The target is the abasic site processing protein.

Target sequence: MCGRYYIGDYVSEKLEDITSGRGISQIKTGDVYPSQEAAVLVGGEDGAQTRMMCWGFPQSRGKGLLINARAETAMERPLFRDSIRNRRCVVPASHFYEWDQSRNKVTFCREDSPVLYMAGFYRLFEDKEHFIIVTTKANDSVSGVHDRMPLILEQEELENWLHDDDCLEFLLGRIPAALKKEQEYEQQALPFI

Starting minibinder, the first working design: MSEEEELEFRRLYLRFLRKRGLSPEDFKFIFVEKSKDHYYFTFEDDDGDTIYYPLPPPDEDEQ

Here is the predicted structure of the unmutated complex.
């Protein structure tokens, strides 16, 4: 499961290439937390474009945000069904973070690219669009840290995720590529923090 | 988080559990972090959804 990710300069440059400048003129970089706005890719008649959306679906009751949706069930859930079928997006990142059982921060990124693409979908709440990140069962590269991971799309899958309803079930069932993990060694100084 | 911050989070977290009738033995959060004026913790609810939750809740301040 992902509760924070990072958008670096390479993500911004790659989004410009993918969209040919369609959408937002300047992409916000840095850590992205739930509730914050971040750039996502959406489909369009002239190709993919960037759009700013808030991370997390507000609940009808309660104070928390729904920040992930499970690939295995999203098509069946009334809360998500309409959005995943009709309003898919791609959440680009340099890396995402996860915390292991000892509460150590672990960073995951692609081995073959400075950019990873998380499958997502969105919905309008009042006057703002909100997105949620799709998760799947962790593969071997992640399972030592957490049992879920983002549904990572390959670059050649982005157009199908954004536009092709016939590919939806296939893409939701894919096992993502193995990720590289990096872990700081601050805990040599210690667990007493 | 410092020891003082962990005690403050624990107090708020136990209040969250009590208001929902949840047992600490049966409820687990995934991680917690502090940002500005709030502690944020992430948990999986009964439907398997991942929830990002602020403490204290913004519109339920305990004043």
């Amino acid at each position: 499961m992902c509760g924070r990710y990072y958008i670096g300069d390479y993500v911004s440059e790659k989004l410009e290439d993918i969209t040919s400048g369609r959408g937002i003129s300047q992409i916000k970089t840095g850590d992205v937390y739930p509730s914050q706005e971040a750039a996502v890719l959406v489909g369009g008649e002239d190709g993919a474009q960037t759009r700013m959306m808030c991370w997390g679906f507000p609940q009808s009751r309660g104070k928390g945000l729904l920040i992930n949706a499970r690939a295995e069930t999203a098509m069946e859930r009334p809360l998500f069904r309409d959005s995943i079928r009709n309003r898919r997006c791609v959440v680009p990142a340099s890396h995402f973070y996860e915390w292991d059982q000892s509460r150590n921060k672990v960073t995951f990124c692609r081995e073959d690219s400075p950019v990873l693409y998380m499958a997502g979908f969105y919905r309008l709440f009042e006057d703002k669009e909100h997105f949620i990140i799709v998760t799947t069962k962790a593969n071997d590269s992640v399972s030592g840290v957490h049992d879920r991971m983002p549904l990572i799309l390959e670059q050649e899958e982005l157009e199908n995720w954004l536009h092709d309803d016939d590919c939806l079930e296939f893409l939701l069932g894919r096992i993502p590529a193995a990720l590289k993990k990096e872990q700081e060694y601050e805990q040599q100084a210690l667990p007493f923090i | 988080m410092s020891e003082e911050e962990e005690l403050e989070f624990r107090r708020l977290y136990l209040r969250f559990l009590r208001k929902r009738g949840l047992s600490p033995e049966d409820f687990k959060f995934i991680f917690v972090e502090k940002s500005k004026d709030h502690y944020y913790f992430t948990f999986e609810d009964d439907d398997g959804d991942t929830i990002y939750y602020p403490l204290p809740p913004p519109d339920e301040d305990e004043q």

Every structure and binding effect described here is predicted by computation, not measured.

Is putting asparagine in place of the binder's Glu6 and Tyr52, and glutamine in place of Glu60, harmful or helpful to the complex? Harmful, by prediction. Tyr52, on the binder's third strand, rests against target Pro34 and Ile67 and pairs its backbone with target Leu65. Small, polar asparagine may suit that nonpolar patch poorly, but the variant cannot be placed reliably, so its contacts are unknown.

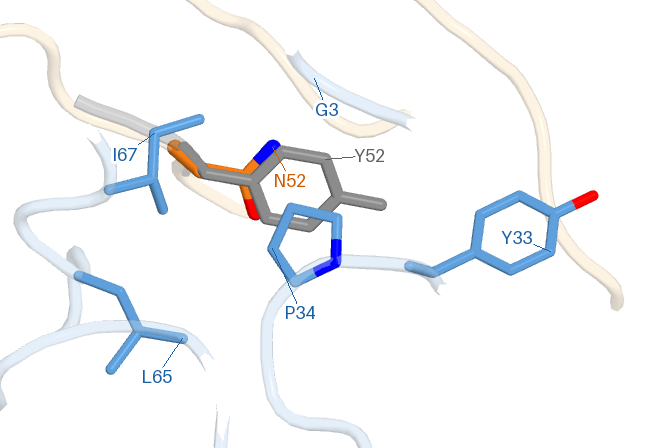
Asparagine (new, orange) in place of Tyr52 (old, gray), with target Pro34, Leu65 and Ile67 in blue. Each close-up shows one of several predicted models, with close polar atoms joined by dashes; the discussion ignores those that don't recur across predictions.

Which direction does binding move with lysine in place of Phe31, arginine in place of Glu33, phenylalanine in place of Tyr52 and glutamine in place of Pro57? Sharply downward in the prediction, with no dependable structure. On the working design's first strand, Phe31 meets target Met1, Gly3 and Trp99, while Glu33 forms a salt bridge with target Arg4. Reversing that charge is one plausible cause.

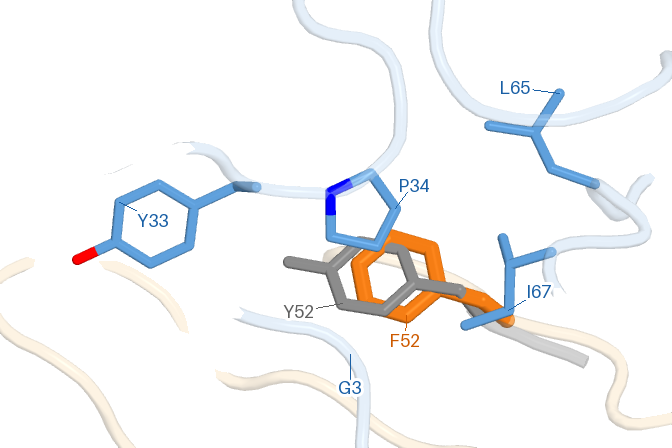
Phenylalanine in place of Tyr52, near target Pro34, Leu65 and Ile67.

Could aspartate in place of Val32 and Glu60, with tryptophan in place of Tyr52, cost the binder some grip? Yes, the predicted grip loosens greatly, and the binder's position becomes uncertain. Tryptophan may be too bulky beside target Pro34 and Ile67. Val32 has no lasting target contact, but aspartate could unsettle its strand.

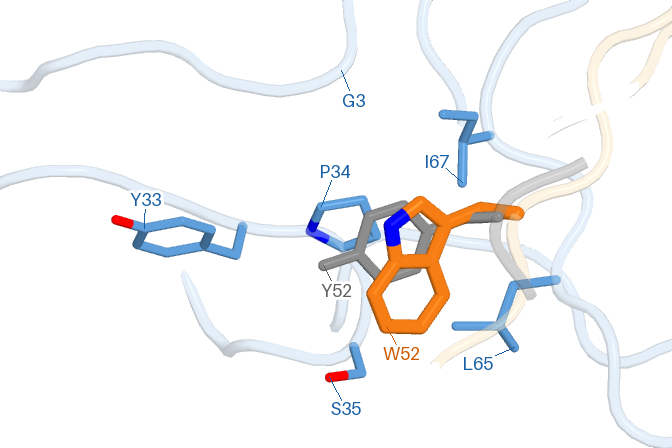
Tryptophan in place of Tyr52, near target Pro34, Leu65 and Ile67.

Does the variant with valine in place of Ile51, phenylalanine in place of Tyr52 and aspartate in place of Glu62 bind more tightly? No, predicted binding is essentially unchanged, so the working design stays. Valine keeps target Gly64 but loses Leu66. Phenylalanine retains tyrosine's contacts and adds packing against target Leu65, suggesting that the hydroxyl is dispensable.

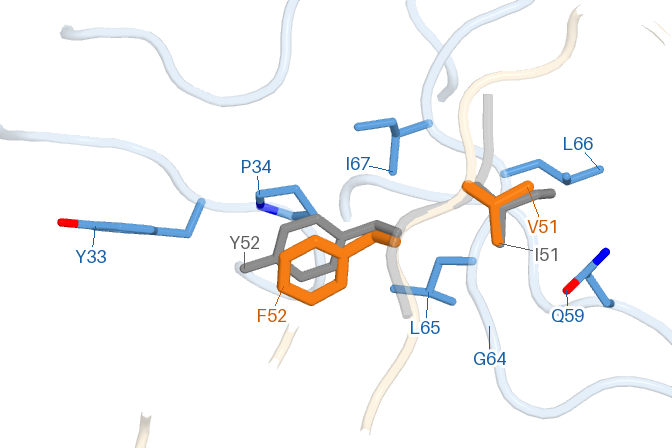
Phenylalanine and valine in place of Tyr52 and Ile51, with target Pro34, Gly64 and Leu66.

Is it bad news for binding to have glutamine in place of Glu6, histidine in place of Glu33 and asparagine in place of Thr42? Yes, predicted binding suffers badly, and no trustworthy complex emerges. Thr42 only grazes target Met1 and Ile67, so a likelier loss is Glu33's negative charge opposite target Arg4.

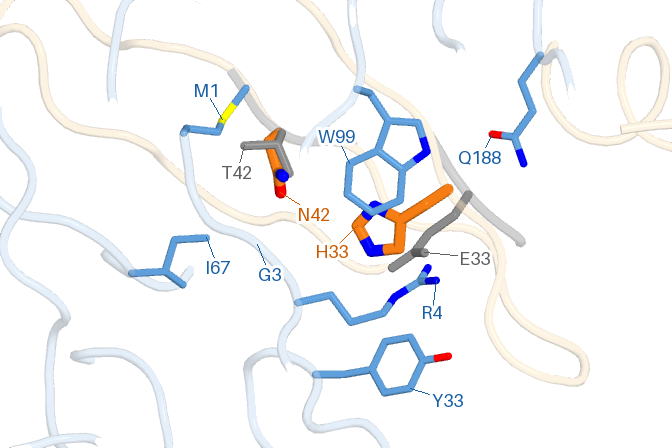
Histidine and asparagine in place of Glu33 and Thr42, with target Met1, Arg4 and Tyr33.

Is tyrosine in place of the binder's Met1, with valine in place of Ile51 and aspartate in place of Glu60, harmful or helpful? Harmful, as modelled. The tyrosine reaches target Leu190, but valine again loses target Leu66, and the shorter acid only brushes target Lys63. The binder also shifts, and its Ile30 leaves target Met1. These losses may outweigh the new contact.

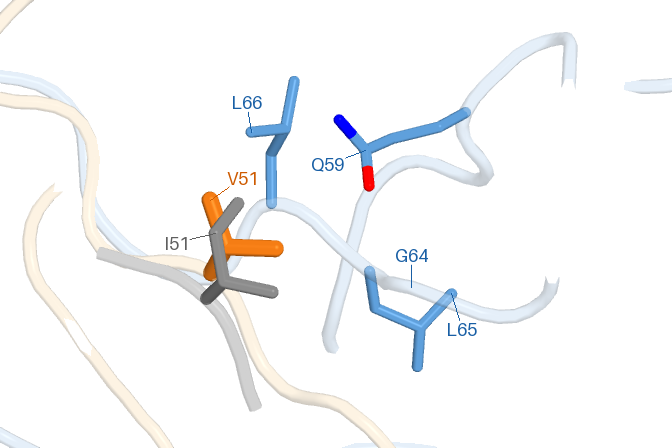
Valine in place of Ile51, beside target Gly64 and Leu66.

Which way does binding move with glutamate in place of Gly48 and Asp59, methionine in place of Tyr52 and tyrosine in place of Pro54? Steeply downward, by computation. Gly48's backbone hydrogen-bonds to target Arg70 and may need glycine's flexibility, while methionine removes the ring beside target Pro34. Without a credible structure, both explanations are tentative.

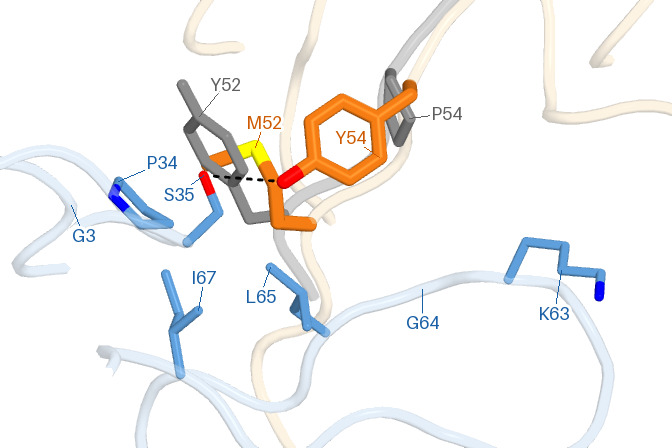
Methionine and tyrosine in place of Tyr52 and Pro54, with target Pro34, Lys63 and Leu65.

Could tyrosine in place of Phe31, serine in place of Glu33, asparagine in place of Asp49 and leucine in place of Ile51 cost some grip? Yes, the computed grip is far looser, with no clear binding arrangement. Glu33 and Asp49 form salt bridges with target Arg4 and Arg77 respectively, and neutralizing both plausibly contributes.

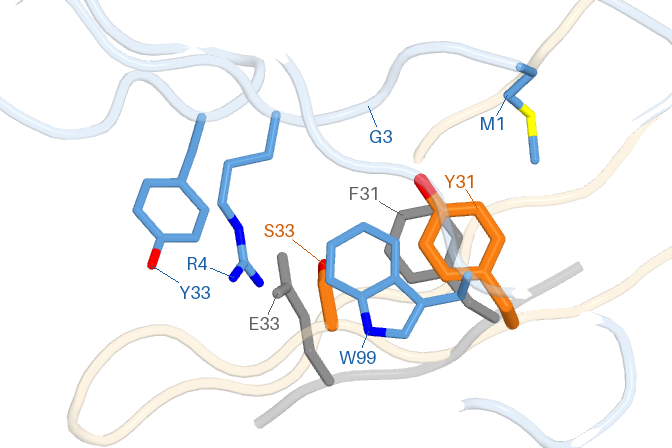
Tyrosine and serine in place of Phe31 and Glu33, with target Arg4 and Trp99.

Does the variant with arginine in place of Leu22, histidine in place of Phe31, tryptophan in place of Thr42 and phenylalanine in place of Tyr52 bind more tightly? Yes, it is predicted to, and it becomes the working design. Where threonine on the second strand hardly reaches the target, Trp42 lies against target Met1, Gly3, Tyr33 and Pro34 and hydrogen-bonds to the Gly3 backbone. His31 keeps only target Trp99, Phe52 preserves the backbone pairing, and Arg22 makes no lasting contact. A large ring with a hydrogen-bond donor probably fills unused space, although tryptophan is never introduced alone.

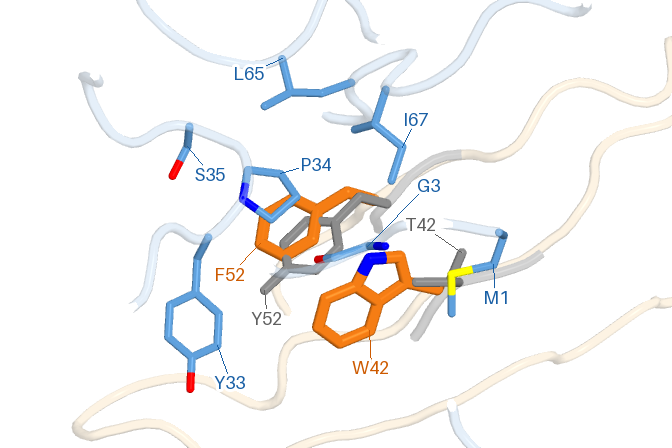
Phenylalanine and tryptophan in place of Tyr52 and Thr42, with target Gly3, Tyr33 and Pro34.

Is it bad news to have glutamine in place of Asp45, valine in place of Thr50, serine in place of Phe52 and tryptophan in place of Pro54? Yes, modelled binding suffers heavily. Val50 and Ser52 keep the backbone bonds to target Ile67 and Leu65, but the binder moves, and Glu33 loses its hydrogen bond to target Tyr33. Strand pairing alone seems insufficient, perhaps because serine buries much less surface than a ring.

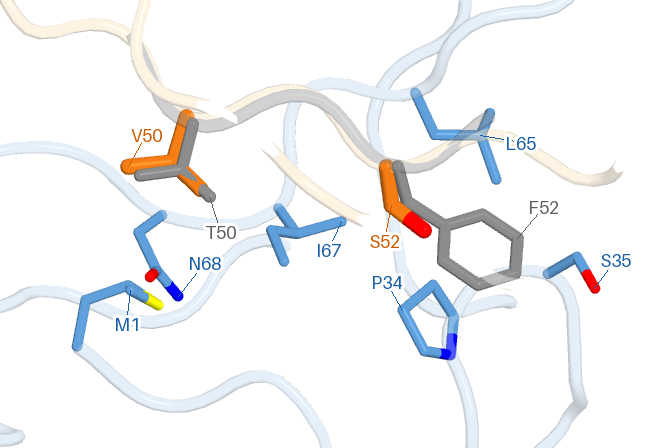
Valine and serine in place of Thr50 and Phe52, with target Pro34, Leu65 and Ile67.

Is leucine in place of His31, with tyrosine in place of Trp42 and isoleucine in place of Phe52, harmful or helpful? Very harmful, in the prediction. Leu31 still meets target Trp99, and Ile52 target Pro34 and Leu65. Tyr42 keeps the hydrogen bond to target Gly3 but trades target Met1 and Tyr33 for Ile67. Reduced aromatic surface may matter, though the contacts hardly explain so large a drop.

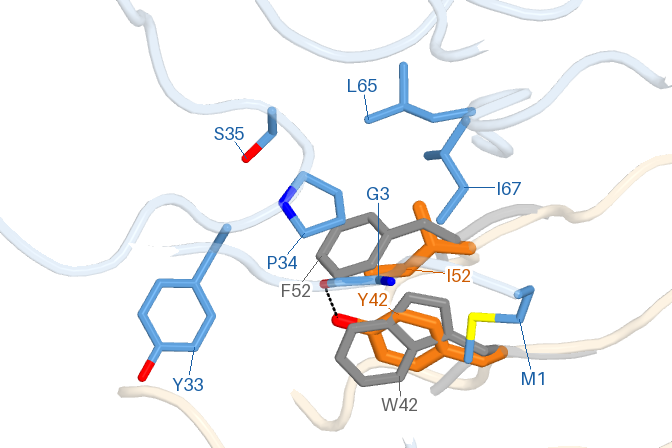
Isoleucine and tyrosine in place of Phe52 and Trp42, with target Gly3, Tyr33 and Pro34.

Which direction does binding take with tyrosine in place of His31, histidine in place of Asp49 and isoleucine in place of Glu62? Far downward, as computed. Tyr31 keeps target Trp99, and His49 touches target Leu66 and Phe80. However, salt bridges vanish between position 49 and target Arg77, position 62 and target Lys63, and the unchanged Glu44 and target Arg70. Packing apparently cannot replace this charge pairing.

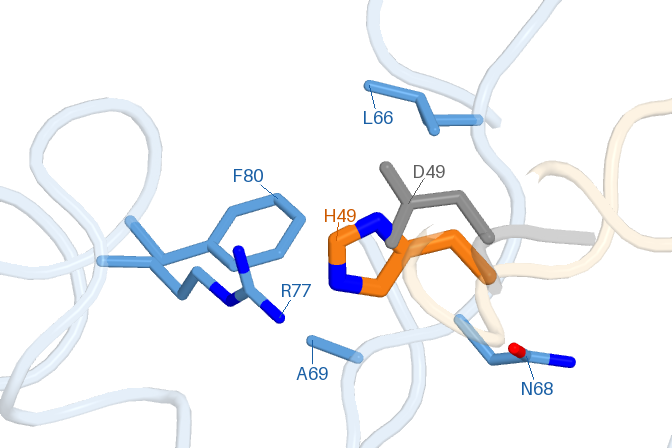
Histidine in place of Asp49, with target Leu66, Arg77 and Phe80.

Could glutamine in place of Glu44 and Phe52, valine in place of Ile51 and serine in place of Glu62 weaken the grip? Yes, the predicted grip slackens severely. The salt bridges to target Arg70 and Lys63 disappear, positions 51 and 52 stop packing against target Leu65, and Trp42 loses its hydrogen bond to target Gly3. New contacts elsewhere do not seem to make up for the lost charge and nonpolar surface.

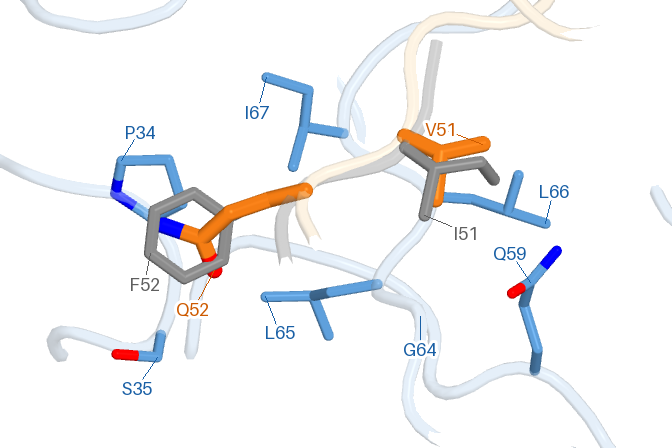
Glutamine and valine in place of Phe52 and Ile51, with target Pro34, Leu65 and Leu66.

Does the variant with aspartate in place of Glu44, valine in place of Phe52 and leucine in place of Pro57 bind more tightly? No, expected binding is much weaker. Aspartate keeps the charge but loses target Arg70, presumably for lack of reach. Val52 retains the backbone bond to target Leu65 without packing there, Leu57 leaves target Lys63, and Trp42's hydrogen bond is lost again.

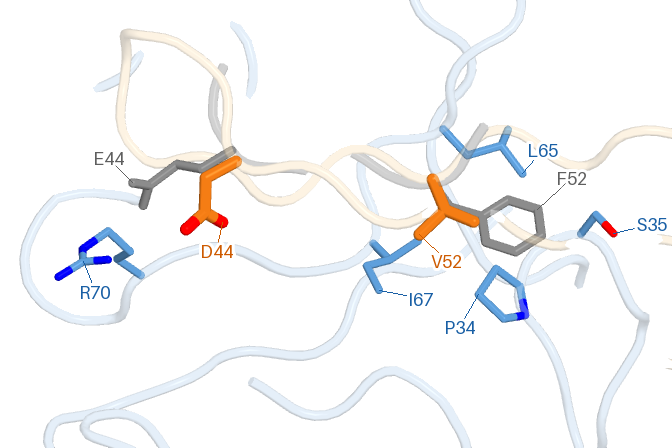
Valine and aspartate in place of Phe52 and Glu44, with target Pro34, Leu65 and Arg70.

Is it bad news to have leucine in place of Glu6, alanine in place of Leu12 and arginine in place of Tyr40? No, good news: predicted binding rises, and this becomes the working design. On the second strand, Arg40 lies against target Tyr33, which Tyr40 only skims, possibly because a positive charge favors an aromatic face. In the helix, Leu6 just grazes target Ala189 and Ala12 has no lasting contact, yet either substitution could contribute. The gain comes despite Pro57 and Glu62 no longer packing against target Lys63.

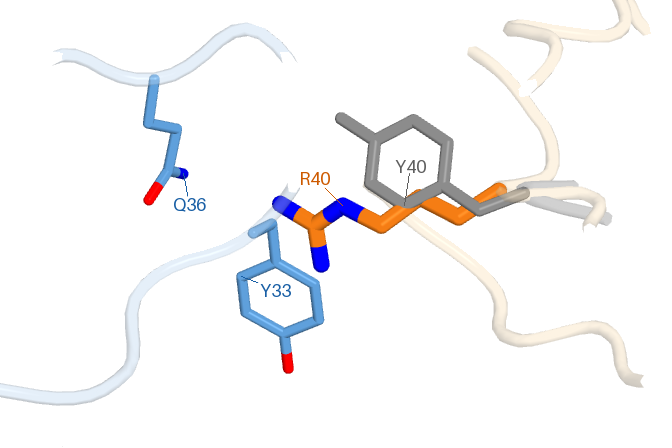
Arginine in place of Tyr40, with target Tyr33 and Gln36.

Is phenylalanine in place of Leu6, with lysine in place of Glu44, glutamate in place of Asp49 and arginine in place of Tyr53, harmful or helpful? Severely harmful by prediction, leaving the binder's placement unresolved. Glu44 pairs with target Arg70 and Tyr53 rests on target Lys63 and Gly64, so both new positive charges may be repelled. Lengthening Asp49 could also disturb its bridge to target Arg77.

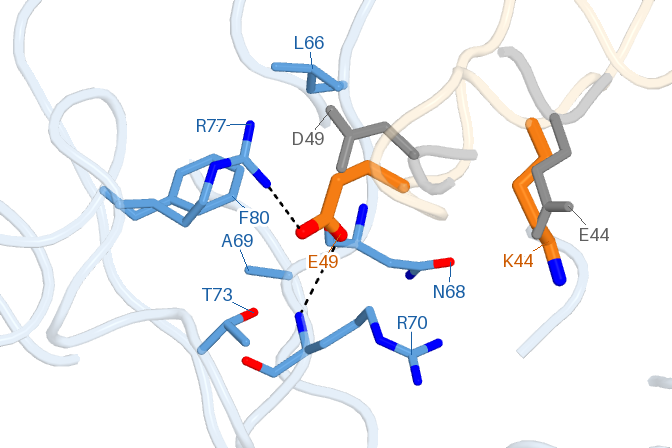
Glutamate and lysine in place of Asp49 and Glu44, with target Arg70 and Arg77.

The best design overall carries Arg22, His31, Trp42 and Phe52, together with the later Leu6, Ala12 and Arg40. It is predicted to bind far better than the start, through a confidently modelled interface.

Final sequence: MSEEELLEFRRAYLRFLRKRGRSPEDFKFIHVEKSKDHYRFWFEDDDGDTIFYPLPPPDEDEQ

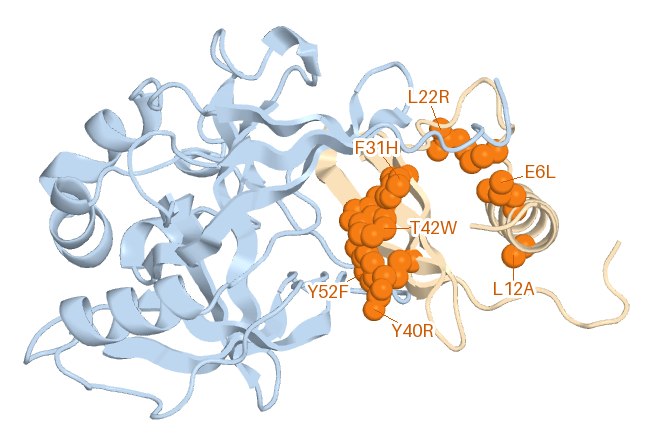
The final complex, with the target pale blue, the binder pale orange and side chains that differ from the start as orange spheres.

Because the substitutions come in groups, preferences at single positions are inferences. The predictions favor a binder strand that pairs through Thr50 and Phe52 with the backbone of target Ile67 and Leu65, with isoleucine at 51 reaching target Leu66 and phenylalanine or tyrosine at 52 covering target Pro34. Alongside it, they favor tryptophan at 42 against target Gly3, Tyr33 and Pro34, arginine at 40 against target Tyr33, and a ring such as histidine at 31 against target Trp99.

They also favor acids facing the target's arginines: Glu33 for Arg4, Glu44 for Arg70 and Asp49 for Arg77. The changes to avoid are neutralizing or reversing those charges, shortening Glu44, and giving position 52 a nonaromatic side chain or one as bulky as tryptophan.